Mutating a nanobody against a Tremellomycetes acylphosphatase

Target, an acylphosphatase from Tremellomycetes: MPHDTMELITFKVTGVVQGVSFRYYTQREALSLGLRGWCHNHPDESVEGVAVGDKDEIAQFTKYLHRGPKYAQVAHVDVVKVAQPSEAQIAEAMGEGSGDRQFEIRRWRG

Starting nanobody, numbered sequentially along the chain: QVQLVESGGGLVQVGGSLRLSCVVSGSILSLGVMGWYRQAPGKRREMVADITSSGRISYAGSVKGRFTISRDNAKKTSYLQMNNVKPEDTGVYYCRLLAASEYWGQGTQVTVSS

In silico complex, binder last:
Amino acid sequence: MPHDTMELITFKVTGVVQGVSFRYYTQREALSLGLRGWCHNHPDESVEGVAVGDKDEIAQFTKYLHRGPKYAQVAHVDVVKVAQPSEAQIAEAMGEGSGDRQFEIRRWRG
Amino acid sequence: QVQLVESGGGLVQVGGSLRLSCVVSGSILSLGVMGWYRQAPGKRREMVADITSSGRISYAGSVKGRFTISRDNAKKTSYLQMNNVKPEDTGVYYCRLLAASEYWGQGTQVTVSS
């Protein structure tokens, strides 16, 4: 994809979203869309994360976040977007650890 | 490089009030979720309050009704107003920013004394 269509989002999903496999299905959706990133369960009972990829796939992913998996009750999705993120911004958002081509489920470590 | 600096900690009497501030400095393209966490000696760091970029607020049950989080995006600052403090509120208070990455401050000590 052309570099100028890339987007990076940070997201926070609130509602009944923990204990309903939200992170698992979020990972599956991200991988099916070719997105990189991560998500974790946050102590305030939300799901937070980061996704990087083409703007069209980010739009589809955001749509999924508003819906969630079968047993979730999504109340709100807060998204902060960076258009055309630099490689440094992407690297910072992904952090160290896994390969750059995957979407990870992480544990919040505080 | 993004830095978060807490201020406003110190000694406060039981039932008193204290206001903490957290200033975000450095180059940042957008502010995301801002929050406050605390850690008492020998305990894990626990969430106190969060406020999203849209202004949605969450509190830990132990502080609800006593503490208030707010933010001033123009000053890149979040605030934690602590009212009716209790001995169990003693600890190091850390601010958090979730933006393109997760950032933490170095902490400010709050000690509640009788």

Every structure and every shift in binding described here came from computation, not from experiment.

1. The first variant, L29I, ranked about the same as the starting nanobody. In CDR1, the binder's L29 had rested against target V82 and Q89. Isoleucine, equal in size but branched closer to the backbone, kept V82 and let go of Q89. The mutation was set aside.

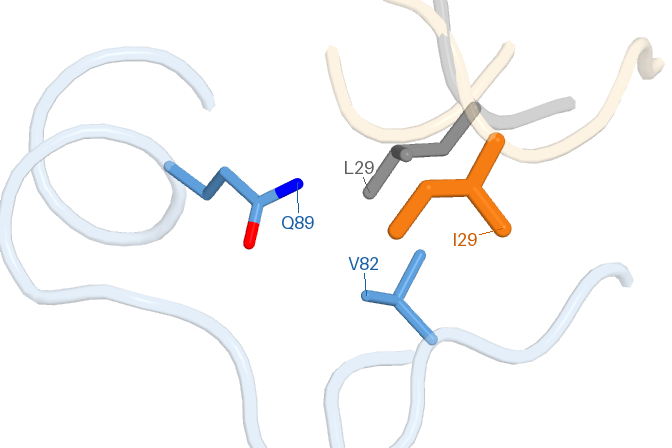
L29I beside target V82 and Q89, with the old side chain in gray, the new one in orange and target residues in blue. Throughout, dashed lines are the polar contacts of just the one model drawn; the discussion ignores those that don't recur across predictions.

2. The pair S58T/A99S ranked better. In CDR2, S58 had only grazed target D44, and threonine found no lasting partner. In CDR3, position 99 kept its backbone hydrogen bond to target T10, while the neighboring A100 newly settled against target L8. That nonpolar contact may have helped, but neither mutation could be credited alone. Both entered the working design.

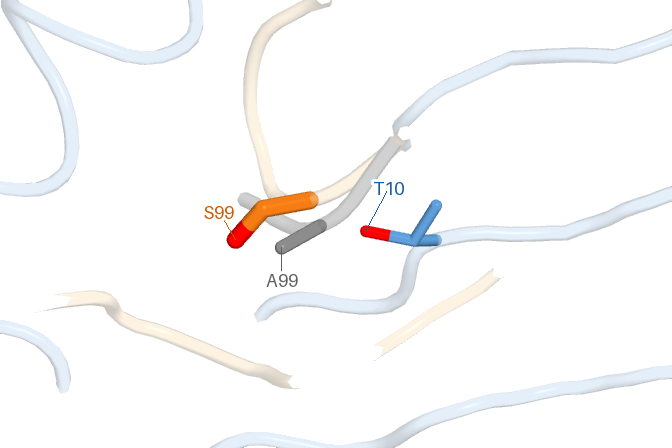
A99S next to target T10.

3. With D50Y, the ranking fell far below the working design. The CDR2 aspartate had formed a salt bridge with target K12, despite lying near the acidic target D44. With tyrosine there, the complex could not be modelled reliably. Losing the charge partner and adding a bulky ring were both plausible causes, and D50 stayed.

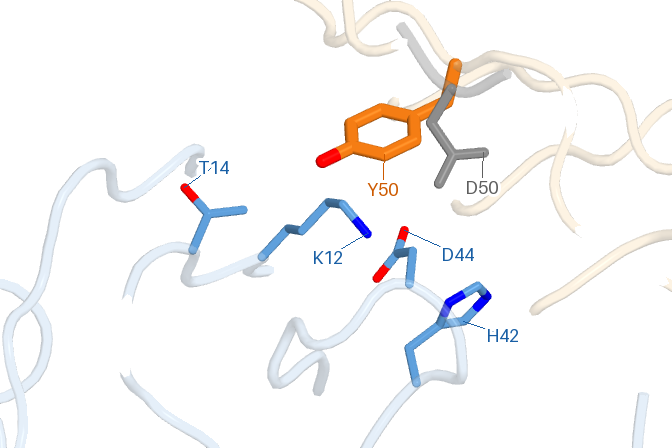
D50Y among target K12, T14, H42 and D44.

4. R96Y/A100Y, both in CDR3, ranked far worse. R96 had supplied a hydrogen bond to target H42 and a salt bridge to target E48, while the small A100 lay against target L8 and A93. No dependable binding arrangement emerged for the double tyrosine. A lost charge, crowding or both could have been responsible, and the pair was dropped.

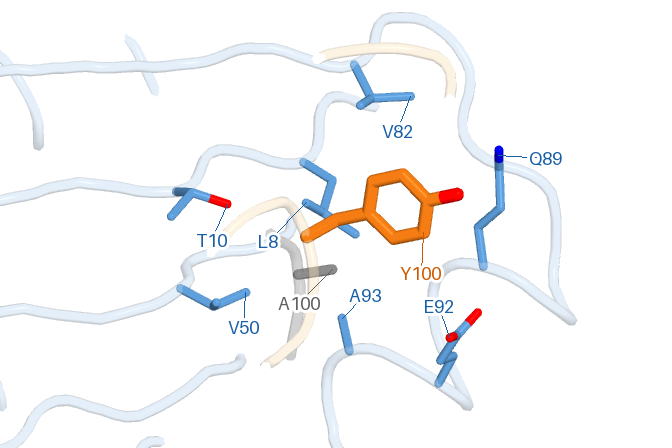
A100Y amid target residues including L8, V82, Q89 and A93.

5. Another CDR3 pair, S99L/Y103E, came out far worse. S99 had bonded through its backbone to target T10, and Y103 had hydrogen-bonded to target E92. The variant's placement on the target was too uncertain to interpret. Leucine might have crowded the backbone contact, or glutamate might have been repelled by E92. Neither was kept.

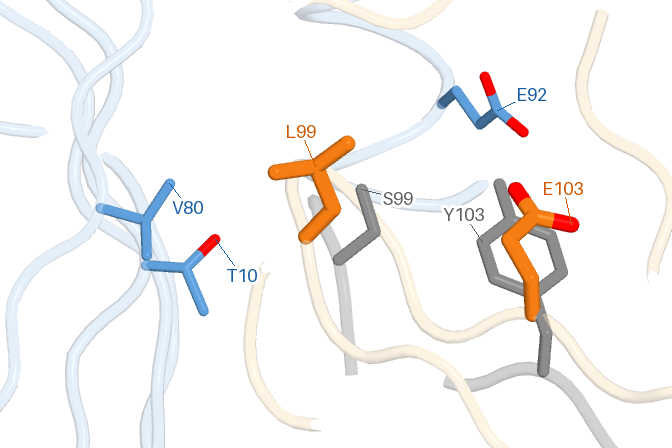
S99L/Y103E with target T10, V80 and E92.

6. In CDR1, S30L/L31Y ranked far worse than the working design. S30 had sat against target V80, and leucine reached V82 as well. Position 31 merely brushed V80, whether leucine or tyrosine. These contacts did not explain the drop, but covering more nonpolar surface was evidently no guarantee of a gain. The pair was discarded.

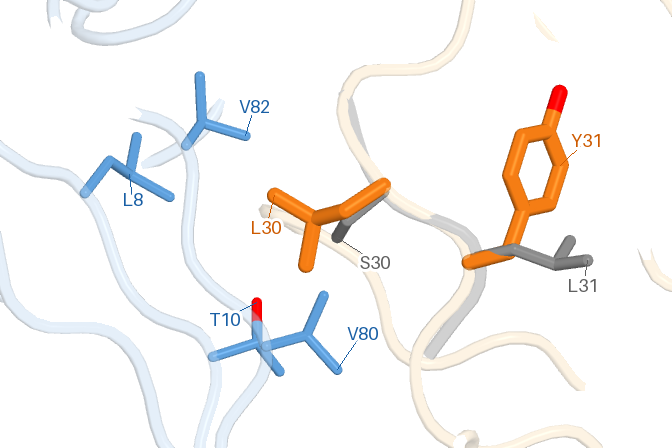
S30L/L31Y near target L8, T10, V80 and V82.

7. Y103L left the ranking essentially unchanged. The tyrosine's hydrogen bond to target E92 gave way to a glancing contact from leucine, suggesting that this CDR3 bond contributed little. Its loss alone therefore seemed unlikely to explain the result for S99L/Y103E. The working design retained Y103.

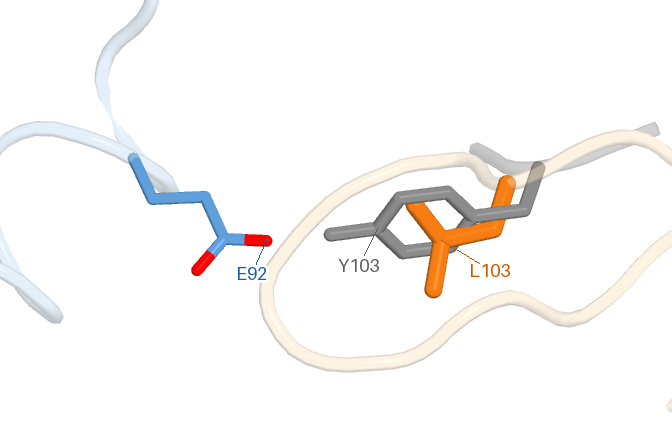
Y103L beside target E92.

8. L29I, now made alongside S58T/A99S, ranked better. This time isoleucine preserved the leucine's contacts with target V82 and Q89 and also reached target L8. Since CDR3's A100 had also come to lie against L8 with the earlier pair, the two loops may have fitted around that residue together. The same mutation had been neutral before, so its benefit appeared to depend on its surroundings. I29 joined the working design.

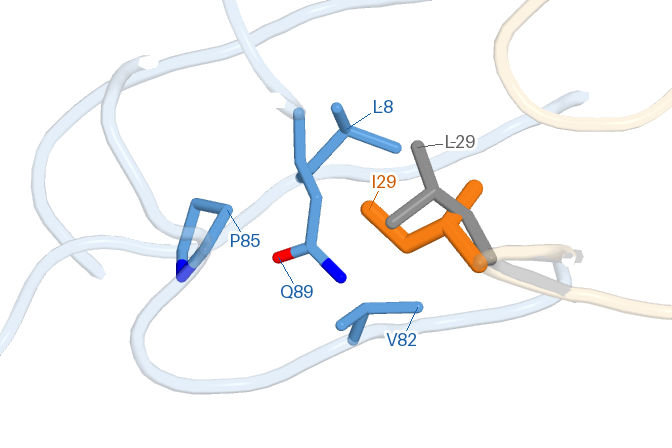
L29I with target L8, V82, P85 and Q89.

9. The ranking held roughly level with V33I. Both valine and the larger isoleucine lay against target K12, whose long hydrocarbon stem can accommodate a nonpolar neighbor. Elsewhere, binder S30 slipped off target V80, and binder T52 off K12. The extra carbon in CDR1 brought no net benefit, so V33 remained.

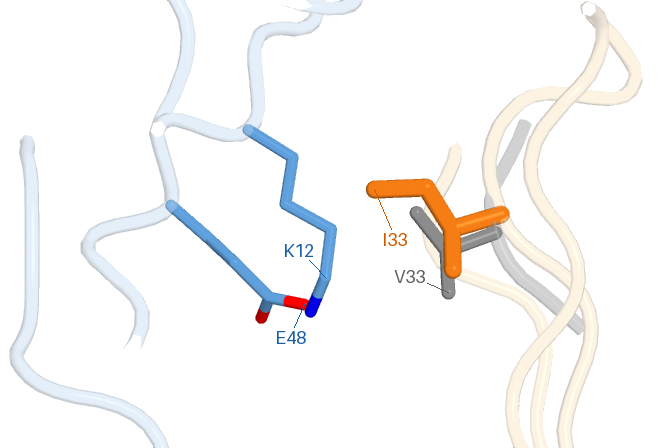
V33I near target K12 and E48.

10. T52Q, in CDR2, ranked worse. Threonine had nestled against target K12 and D78 and hydrogen-bonded to D78. The longer glutamine still touched both but bonded to target H76 instead. Binder S53 picked up hydrogen bonds to D78, and framework Y37 leaned on target H42, while R96 lost its bond to H42. The short threonine probably fitted this spot better than the rearranged network did, and it was retained.

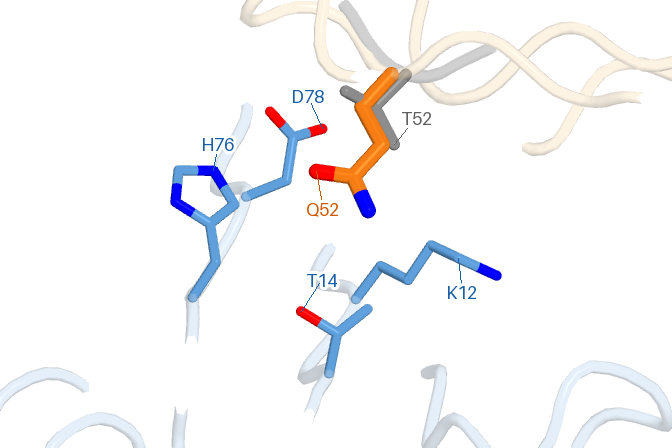
T52Q among target K12, T14, H76 and D78.

11. Combining S30V/T58H gave a far worse ranking. In CDR1, valine kept the serine's contact with target V80 and added T10. In CDR2, histidine lay against target D44, as T58 by then did. Meanwhile, binder I29 lost target L8, and both L98 and the S99 backbone lost T10. Valine may have displaced CDR3 from T10, although the histidine's share was unknown. Neither mutation went forward.

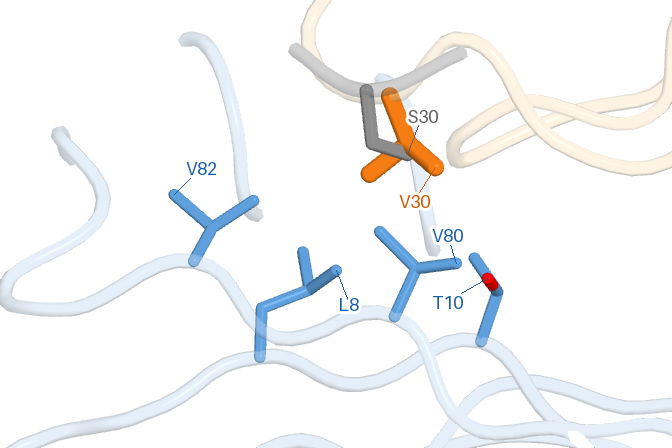
S30V near target L8, T10, V80 and V82.

12. The CDR3 mutation S101D ranked worse. Serine had only skimmed target E92, whereas aspartate formed a salt bridge with target R109. However, the adjacent binder E102 now sat near the like-charged target E48, framework M47 left target D44, and A100 left target L8. Those changes apparently outweighed the new ion pair, and S101 stayed.

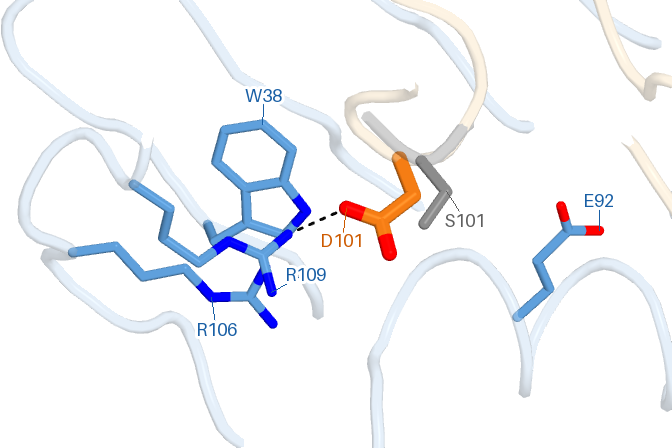
S101D with target W38, E92, R106 and R109.

13. On its own, R96Y ranked far worse. Tyrosine removed the positive charge that had paired with target E48, along with the arginine that bonded to target H42, and no credible complex was predicted. This mutation could thus have accounted for the earlier R96Y/A100Y result, leaving the effect of A100Y unknown. R96 was kept.

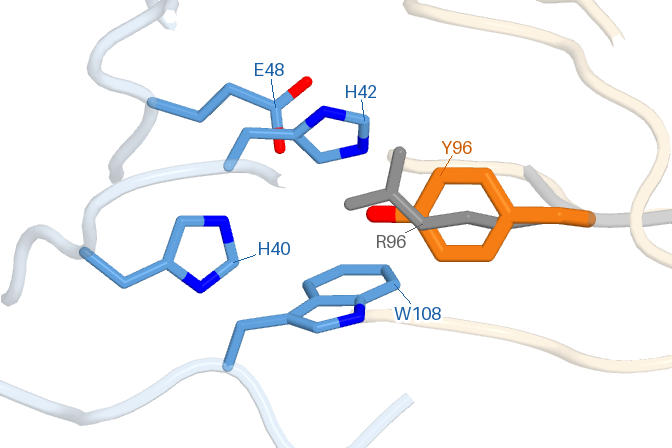
R96Y among target H40, H42, E48 and W108.

14. For T52K, the ranking was far worse. The threonine's close fit against target K12 and its hydrogen bond to D78 were replaced by no clearly defined complex. Lysine could in principle pair with D78, but it also brought a positive charge toward K12. Together with T52Q, this suggested that long side chains suited the site poorly, and T52 remained.

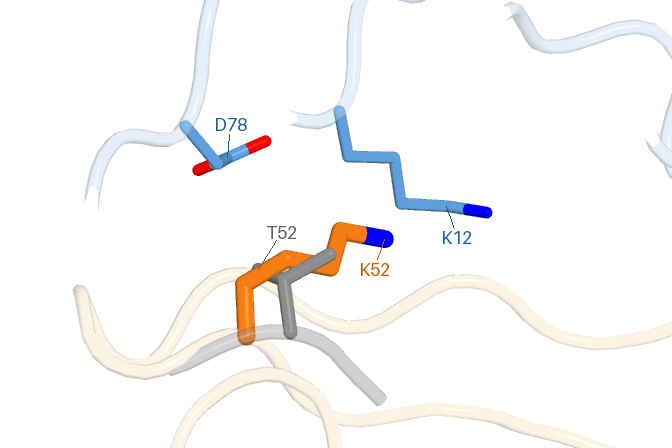
T52K beside target K12 and D78.

15. E102Q ranked better than the working design. The CDR3 glutamate had hydrogen-bonded to target W108, whereas glutamine bonded to the backbone of target R109. Its neutral amide can donate a hydrogen bond, which a charged carboxylate cannot, and this may explain the gain. Binder R96 also came to rest against W108 and gave up its bond to H42, which therefore looked dispensable. Q102 was carried forward.

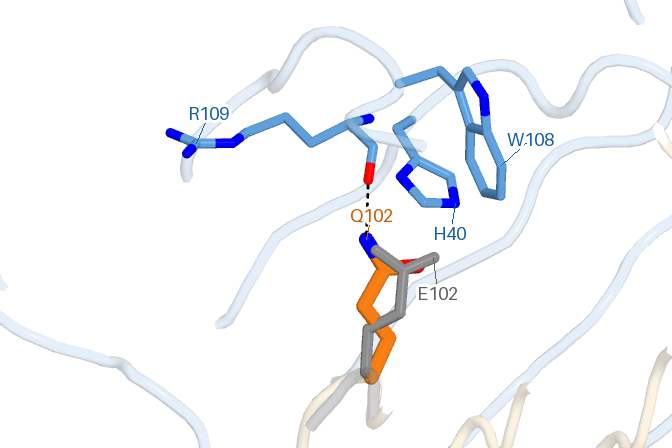
E102Q near target H40, W108 and R109.

16. L98E ranked far worse. This CDR3 leucine had lain against target T10, W38 and E48, and with glutamate the nanobody could not be placed with any certainty. A carboxylate in a largely nonpolar contact, right beside the acidic E48, was probably unfavorable on both grounds. L98 stayed.

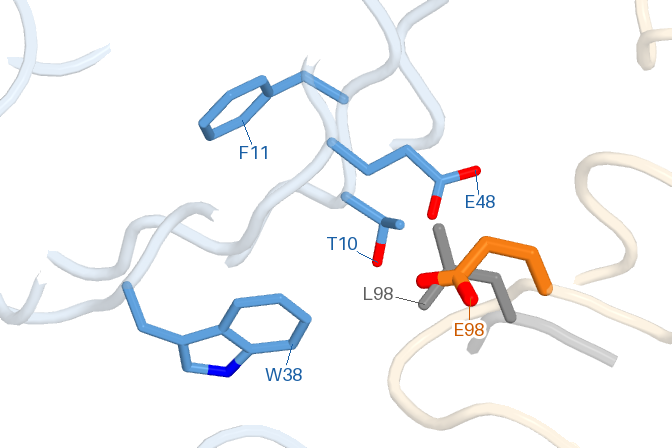
L98E with target T10, F11, W38 and E48.

The best design overall carried L29I/S58T/A99S/E102Q. It ranked far better than the starting nanobody, and its interface was predicted with confidence.

Final nanobody: QVQLVESGGGLVQVGGSLRLSCVVSGSIISLGVMGWYRQAPGKRREMVADITSSGRITYAGSVKGRFTISRDNAKKTSYLQMNNVKPEDTGVYYCRLLSASQYWGQGTQVTVSS

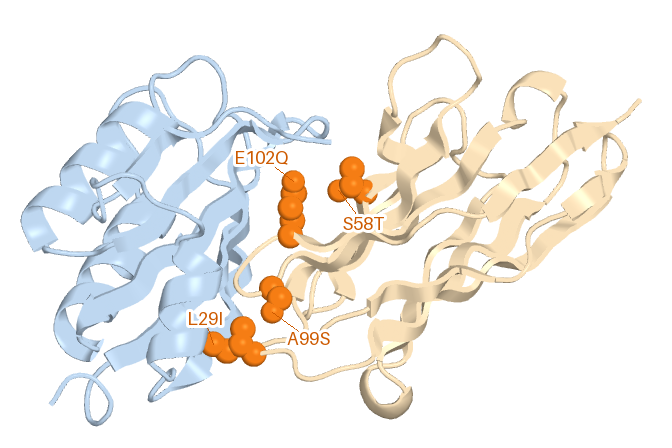
The whole final complex, with the target in pale blue, the binder in pale orange and the side chains that differ from the start as orange spheres.

For this target, the predictions favored complementary charges on its strands, with binder D50 facing target K12 and binder R96 facing target E48. They also favored nonpolar side chains of modest size: binder L98 against target T10 and W38, and binder I29 and A100 around target L8. In CDR2, the short, hydroxyl-bearing T52 suited target D78, with binder S54 bonding alongside it and R56 reaching target H76. At the target's tail, a neutral amide at binder position 102 was preferred. Framework Y37, R45 and W104 also met the tail, though their importance went untested.

The predictions argued against tyrosine at binder positions 50 and 96, long side chains at 52, and acids at 98 and 101. Enlarging S30 was suspect, although it was only tried in pairs, while positions 33 and 103 each tolerated a nonpolar replacement. Above all, they favored designs that preserved the existing fit around target L8, T10, K12 and E48 over those that added a contact at its expense.